The target is an acylphosphatase-like domain-containing protein from Alphaproteobacteria, possibly just one domain of it. Its binding site is a largely helical surface, with a hydrophobic center bordered by basic residues, acidic residues and a loop.

Target sequence: MQIDHVTFTFTGQIPRESFAEFAQHRASRLSITLTTVMQNDAVAKLQVIGQRDLVDAFEMALSLGPQDCIVHKVTRQADNPAKGEET

Starting minibinder, 68 residues: SEEEIEALKEEVKELATNDDAFDRLTLEFIRALGGPPSAYTEEELIAALRFLIKQLKEAIAKEAAENN

A model of the two together, with the target as the first chain:
């Protein structure tokens, strides 16, 4: 029931088409809404909306990547949709 | 270490050959951890990856024993 909004940045050797297809495929299977903010062969910035456990599984799957990709770094930033005033 | 993590990731990729097994095992792994991989220490990630690899190997061995 918990829905997360998260922005991931994946950095590595990630051929654009292969990584993007992998990401969309995994997101579809996990019922995650995927929006590509930016993508090239070195960086993929993706916004996802989905159930917390499934978003975490998505992160693990993409950190592994398809066989032709090497993901060196993953960062995530929670997009908190509640009030934006937190200290 | 980072080298251990990369080696374990490579092993998982070699063992995870179908979508259903991949999705199920990664989700079970996340639920056992209780959080995203990026929230955990290097040691915790190594232990978790070893667990995932163990599960994948057991599934493969079971299928092999049934067929041969």
């Amino acid at each position: 029931m918990q829905i997360d909004h998260v922005t991931f940045t994946f950095t590595g050797q990630i051929p654009r088409e292969s990584f993007a297809e992998f990401a969309q495929h995994r997101a579809s299977r996990l019922s995650i809404t995927l929006t590509t903010v930016m993508q090239n062969d070195a960086v993929a910035k993706l916004q996802v909306i989905g159930q917390r456990d499934l978003v975490d599984a998505f992160e693990m799957a993409l950190s592994l990547g398809p066989q032709d990709c090497i993901v060196h770094k993953v960062t995530r930033q929670a997009d908190n949709p509640a009030k934006g005033e937190e200290t | 270490s980072e080298e251990e993590i990369e080696a374990l990731k490579e092993e998982v990729k070699e063992l995870a050959t179908n979508d259903d097994a991949f999705d199920r095992l990664t989700l079970e792994f996340i639920r056992a951890l209780g959080g995203p991989p990026s929230a955990y220490t290097e040691e915790e990630l190594i232990a978790a990856l070893r667990f995932l690899i163990k599960q994948l190997k057991e599934a493969i061995a079971k299928e092999a024993a049934e067929n041969n």

All structures and binding outcomes here were computed, and none came from an experiment. Each mutant was made from, and compared with, the best design so far, called the reference. Substitutions always refer to the binder.

The first mutant combined E6G and K13D in helix 1. E6 had grazed target V71, while K13 lay against target L64 and hydrogen-bonded to the backbone of L64 and C69. Predicted affinity was maintained, and the starting design stayed the reference. G6 made no steady contact, and D13 rested on target Q67. Binder K9 now hydrogen-bonded to the backbone of target L64, G65 and P66, so one lysine may have covered for the other.

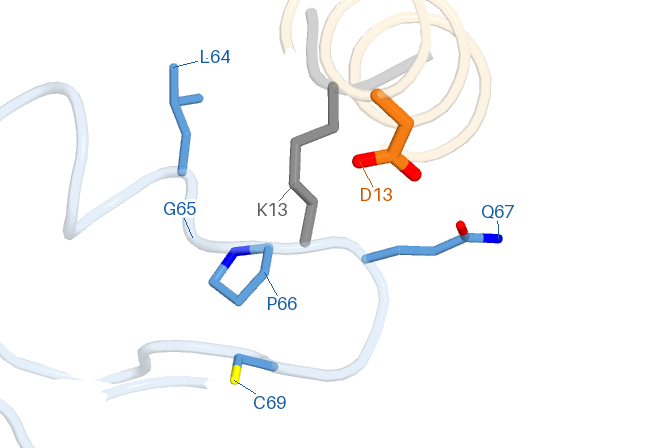
K13D near target L64 to Q67 and C69, with the old side chain gray, the new one orange and target residues blue. These views use one predicted model apiece and draw its polar contacts as dashes; the text goes by what most predictions agree on, which may be fewer bonds.

F22E and L27M changed helix 2, where binder F22 sat among target F22, R26, A61 and L64, and L27 touched target D53 and L54. With both introduced, predicted affinity fell. No reliable pose emerged. Burying a carboxylate in place of an aromatic ring was a plausible cause, although L27M may have contributed.

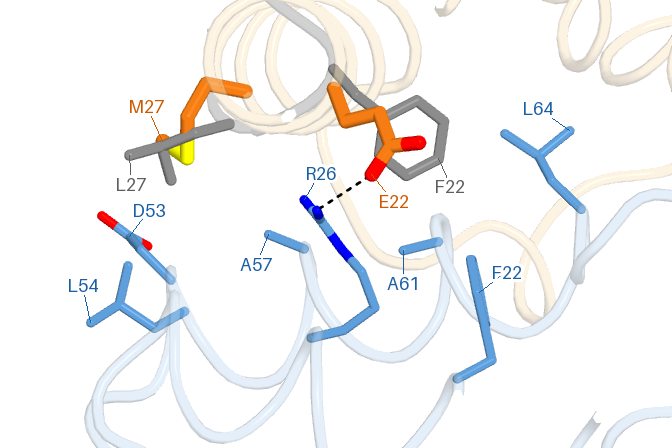
F22E and L27M with target F22, R26, D53, L54, A61 and L64.

F22L altered the same ring position, alongside P37N in the binder's loop, where proline had rested on target E59 and M60. The pair left the modeled hold far looser, with no dependable pose. Leucine may have underfilled the pocket, or the loop may have missed proline's rigidity.

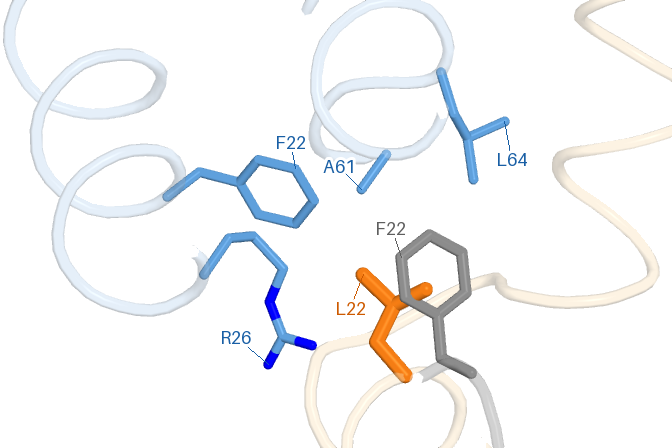
Binder F22L among target F22, R26, A61 and L64.

P37N was then paired with G35A, at a loop glycine that only brushed target D56. Modeling suggested that the binder lost much of its affinity, and its placement was uncertain. Suspicion fell on the shared P37N, though neither mutant isolated it.

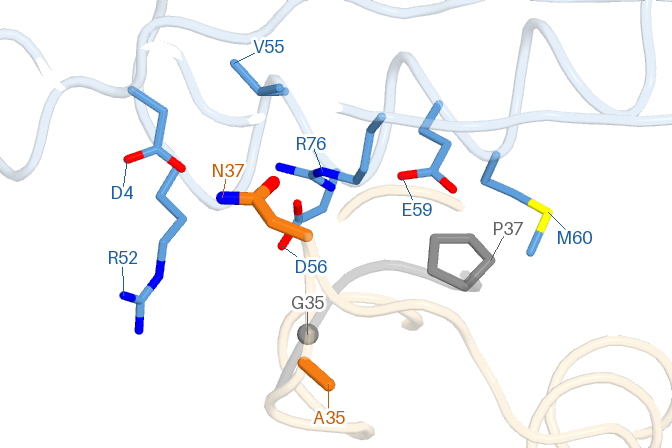
G35A and P37N laid onto the reference pose, near target D56, E59, M60 and R76.

L27I replaced the leucine on target D53 and L54, while N68Q changed a terminal residue with no steady contact. The prediction was essentially no change in affinity, and neither was kept. I27 contacted target L30 and L54, suggesting that a similarly sized hydrophobic side chain could serve there.

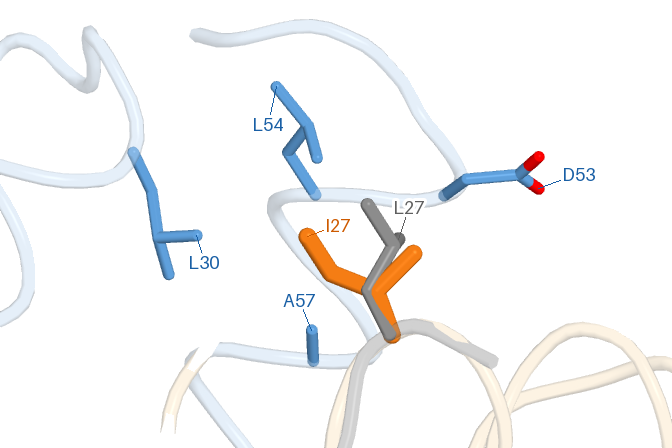
L27I beside target L30, D53, L54 and A57.

D23A and L27T replaced that leucine and an aspartate salt-bridged to target R26 and R29. Computed affinity decreased, and no trustworthy pose was available. Alanine cannot pair with arginines, and threonine offers less nonpolar surface than leucine, so either could have been responsible.

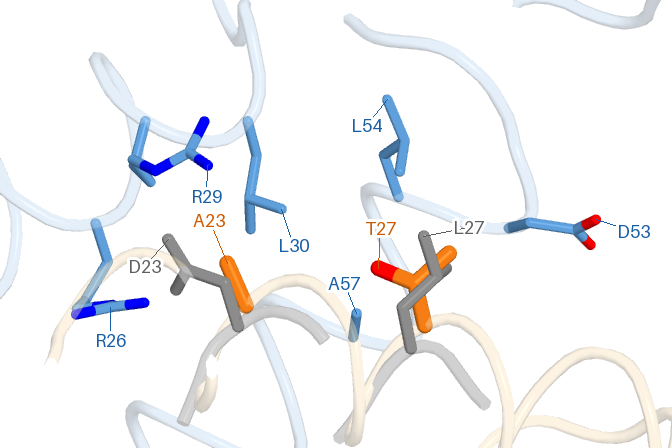
D23A and L27T with target R26, R29, L30, D53 and L54.

Next came T26V and L45F. Binder T26 had lightly touched target A57 and M60, and L45, in helix 3, had no stable contact. With these introduced, predicted affinity rose, and this mutant became the reference. V26 packed against target A57 and M60, and F45 also reached M60, although binder F29 lost its contact there. Better nonpolar coverage of this patch was the likely reason, but the credit could not be divided.

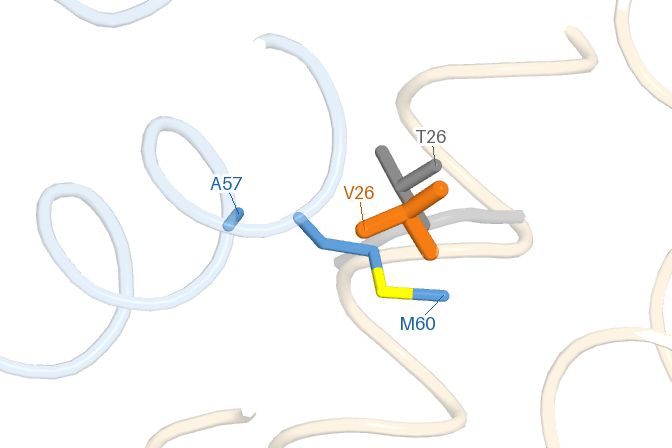
T26V next to target A57 and M60.

K13H and P36D changed the lysine engaging target L64, Q67 and C69 and a proline lying on target R76. They left the predicted grip far weaker, without a credible pose. Histidine lacks lysine's reach, and aspartate may have loosened the binder's loop or been repelled by nearby target acids.

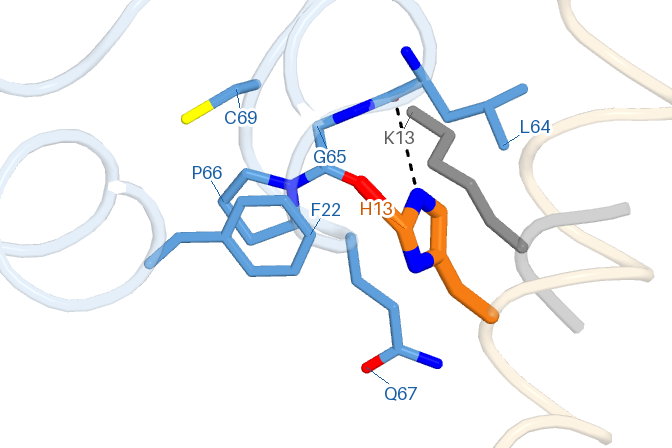
K13H near target F22, L64 to Q67 and C69.

E6D shortened a glutamate that skimmed target I70 and V71, and Q55G changed a helix 3 residue with no steady contact. Modeling suggested that the binder gained affinity, so both entered the reference. Neither new residue held a target contact. Binder S38 picked up packing against target R76, but the contacts did not really explain the gain.

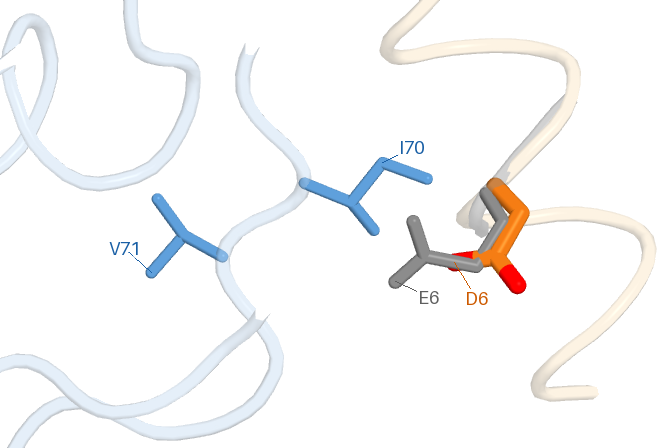
E6D with target I70 and V71.

P36I and L49V replaced a proline then touching target D56 and R76 and a leucine at the fringe of target M60 and L64. The predicted outcome was a large loss of affinity, with no clear pose. Altered loop geometry or poorer packing of helix 3 could have accounted for it.

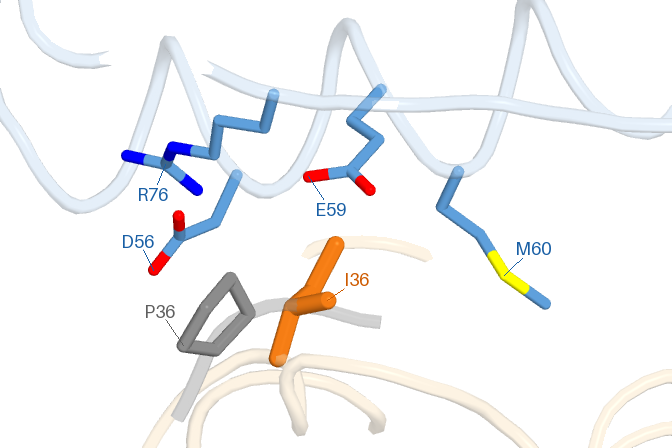
P36I near target D56, E59, M60 and R76.

S38W replaced a serine that touched target R76 and hydrogen-bonded to target E59 through both backbone and side chain. Predicted affinity decreased. Tryptophan lay against both residues without those bonds, and binder P36 lost contact with R76. This charged edge apparently valued hydrogen bonding over bulk.

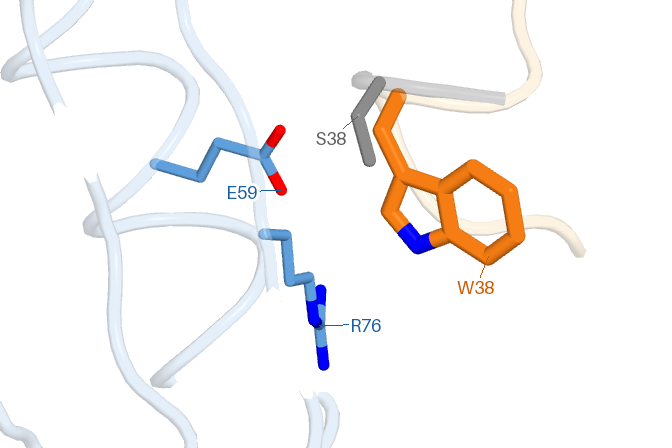
S38W beside target E59 and R76.

G35K put a lysine at the loop position that grazed target D56. With it introduced, computed affinity rose, and the mutant became the reference. K35 still made only glancing contact. Longer-range attraction to the target's acidic patch was possible, but no new contact accounted for the result.

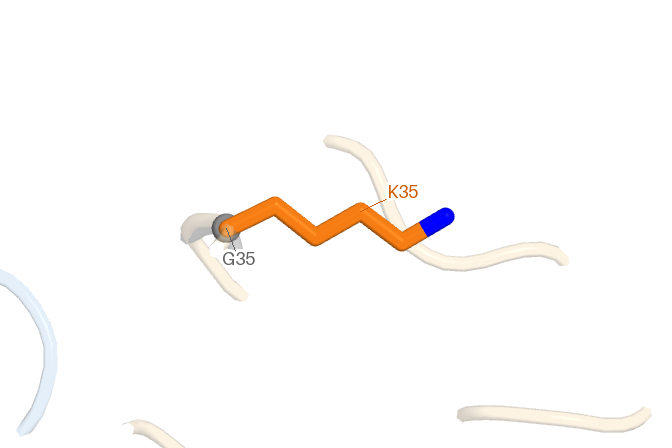
G35K, with no target residue close enough to be drawn.

F22Y added a hydroxyl to the binder ring lying on target R26, A61 and L64. It left the modeled hold about as it was and was not retained. Y22 kept R26 and A61, while binder L49 took up contact with L64. The pocket seemed to tolerate either aromatic residue.

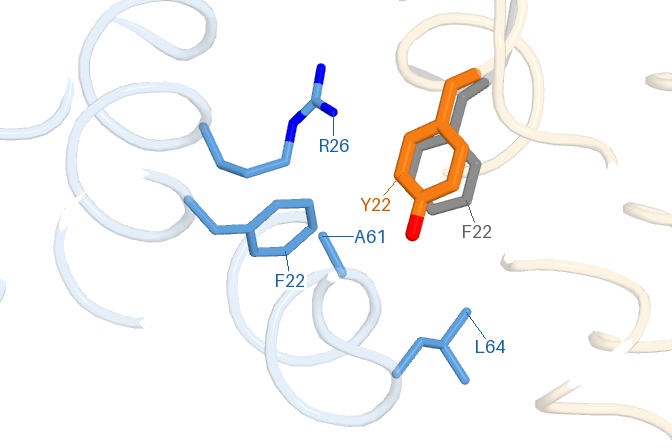
Binder F22Y among target F22, R26, A61 and L64.

E14A and D20E changed a residue barely reaching target Q67 and one salt-bridged to target R29, respectively. Modeling suggested that the binder retained its affinity, and the reference stood. A14 remained marginal and E20 only brushed R29, so that bridge looked dispensable.

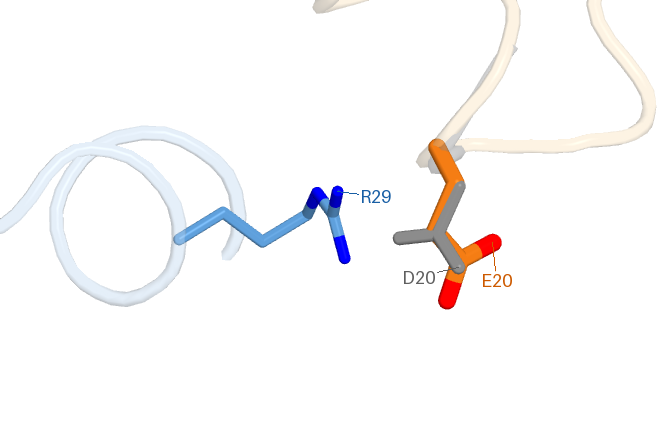
D20E beside target R29.

I30M replaced a helix 2 isoleucine resting on target D56. The prediction was a large loss of affinity. M30 touched target D56 and A57, but binder R31 lost its salt bridge to target D53, and binder P37 came off target E59. The longer side chain may have displaced its neighbors from their partners.

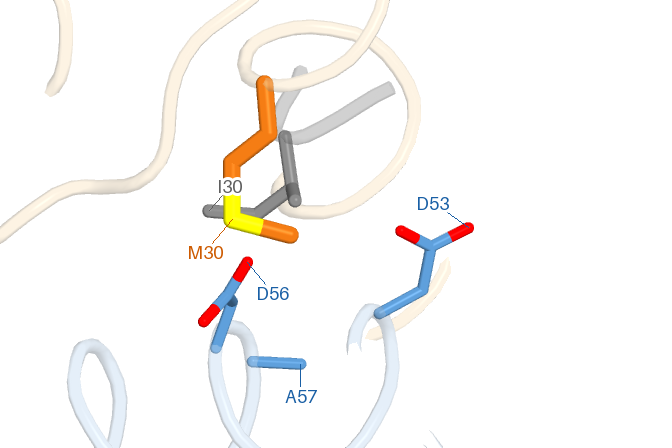
I30M with target D53, D56 and A57.

D20Y and P37N replaced the aspartate paired with target R29 and the proline covering target D56, E59 and M60. Predicted affinity decreased sharply. Y20 scarcely reached R29, N37 kept only M60, and binder S38 lost its backbone hydrogen bond to E59. Every mutant containing P37N had fared far worse, consistent with proline positioning this loop, although it was never changed alone.

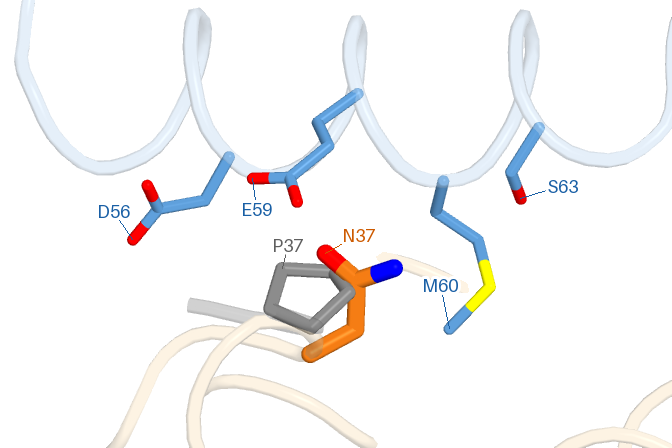
P37N near target D56, E59, M60 and S63.

F45I removed the helix 3 ring that touched target M60. It left the expected hold about the same and was not carried forward. I45 made no steady contact, while binder I30 now reached M60. The ring thus appeared optional, hinting that T26V had mattered more in the earlier pair.

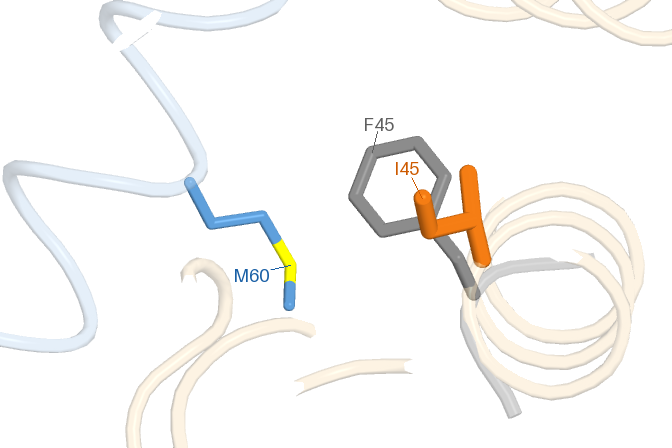
F45I with target M60.

K13R replaced the lysine that lay on target L64 and Q67 and hydrogen-bonded with Q67 and C69. Modeling suggested that the binder lost affinity. R13 bonded instead to the backbone of target L64 and leaned on P66 and Q67. Since aspartate had been tolerated here alongside E6G, fit against the target's loop probably mattered more than charge.

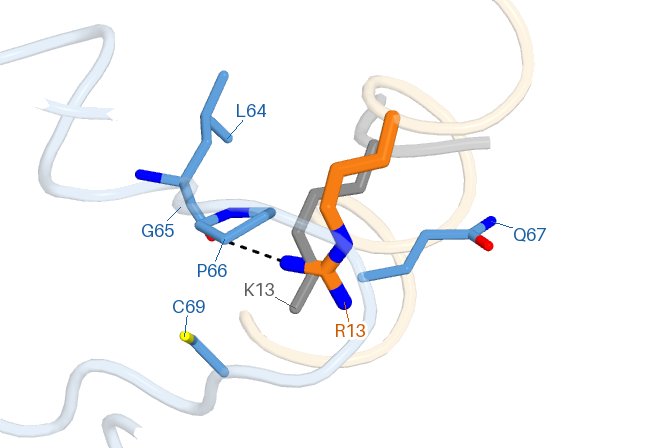
K13R near target L64 to Q67 and C69.

The best design overall carried E6D, T26V, G35K, L45F and Q55G, and its predicted binding was far better than that of the start.

Final sequence: SEEEIDALKEEVKELATNDDAFDRLVLEFIRALGKPPSAYTEEEFIAALRFLIKGLKEAIAKEAAENN

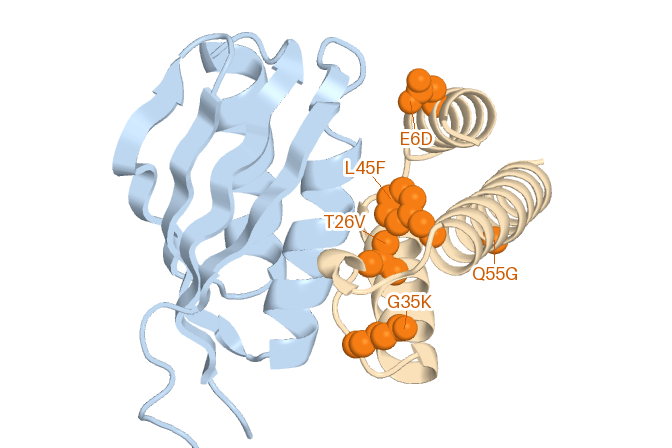
The whole final complex, with the target pale blue, the binder pale orange and side chains that differ from the start as orange spheres.

For this target, the predictions favored a nonpolar center on the binder's helix 2. That meant phenylalanine or tyrosine at 22 against target R26 and A61, valine at 26 over target A57 and M60, leucine or isoleucine at 27 on target L54, and isoleucine at 30. Complementary charges flanked it, with binder D19 and D23 facing target R26 and R29, and binder R31 facing target D53. Binder K13 engaged the target's loop, while the binder's own loop did best with lysine at 35, prolines at 36 and 37, and serine at 38 bonding to target E59.

The predictions argued against I30M, S38W and K13R, each unfavorable on its own. With less certainty, because the substitutions came in pairs, they also argued against replacing either loop proline, losing the aromatic ring at 22, or combining a neutral residue at 23 with a small polar one at 27.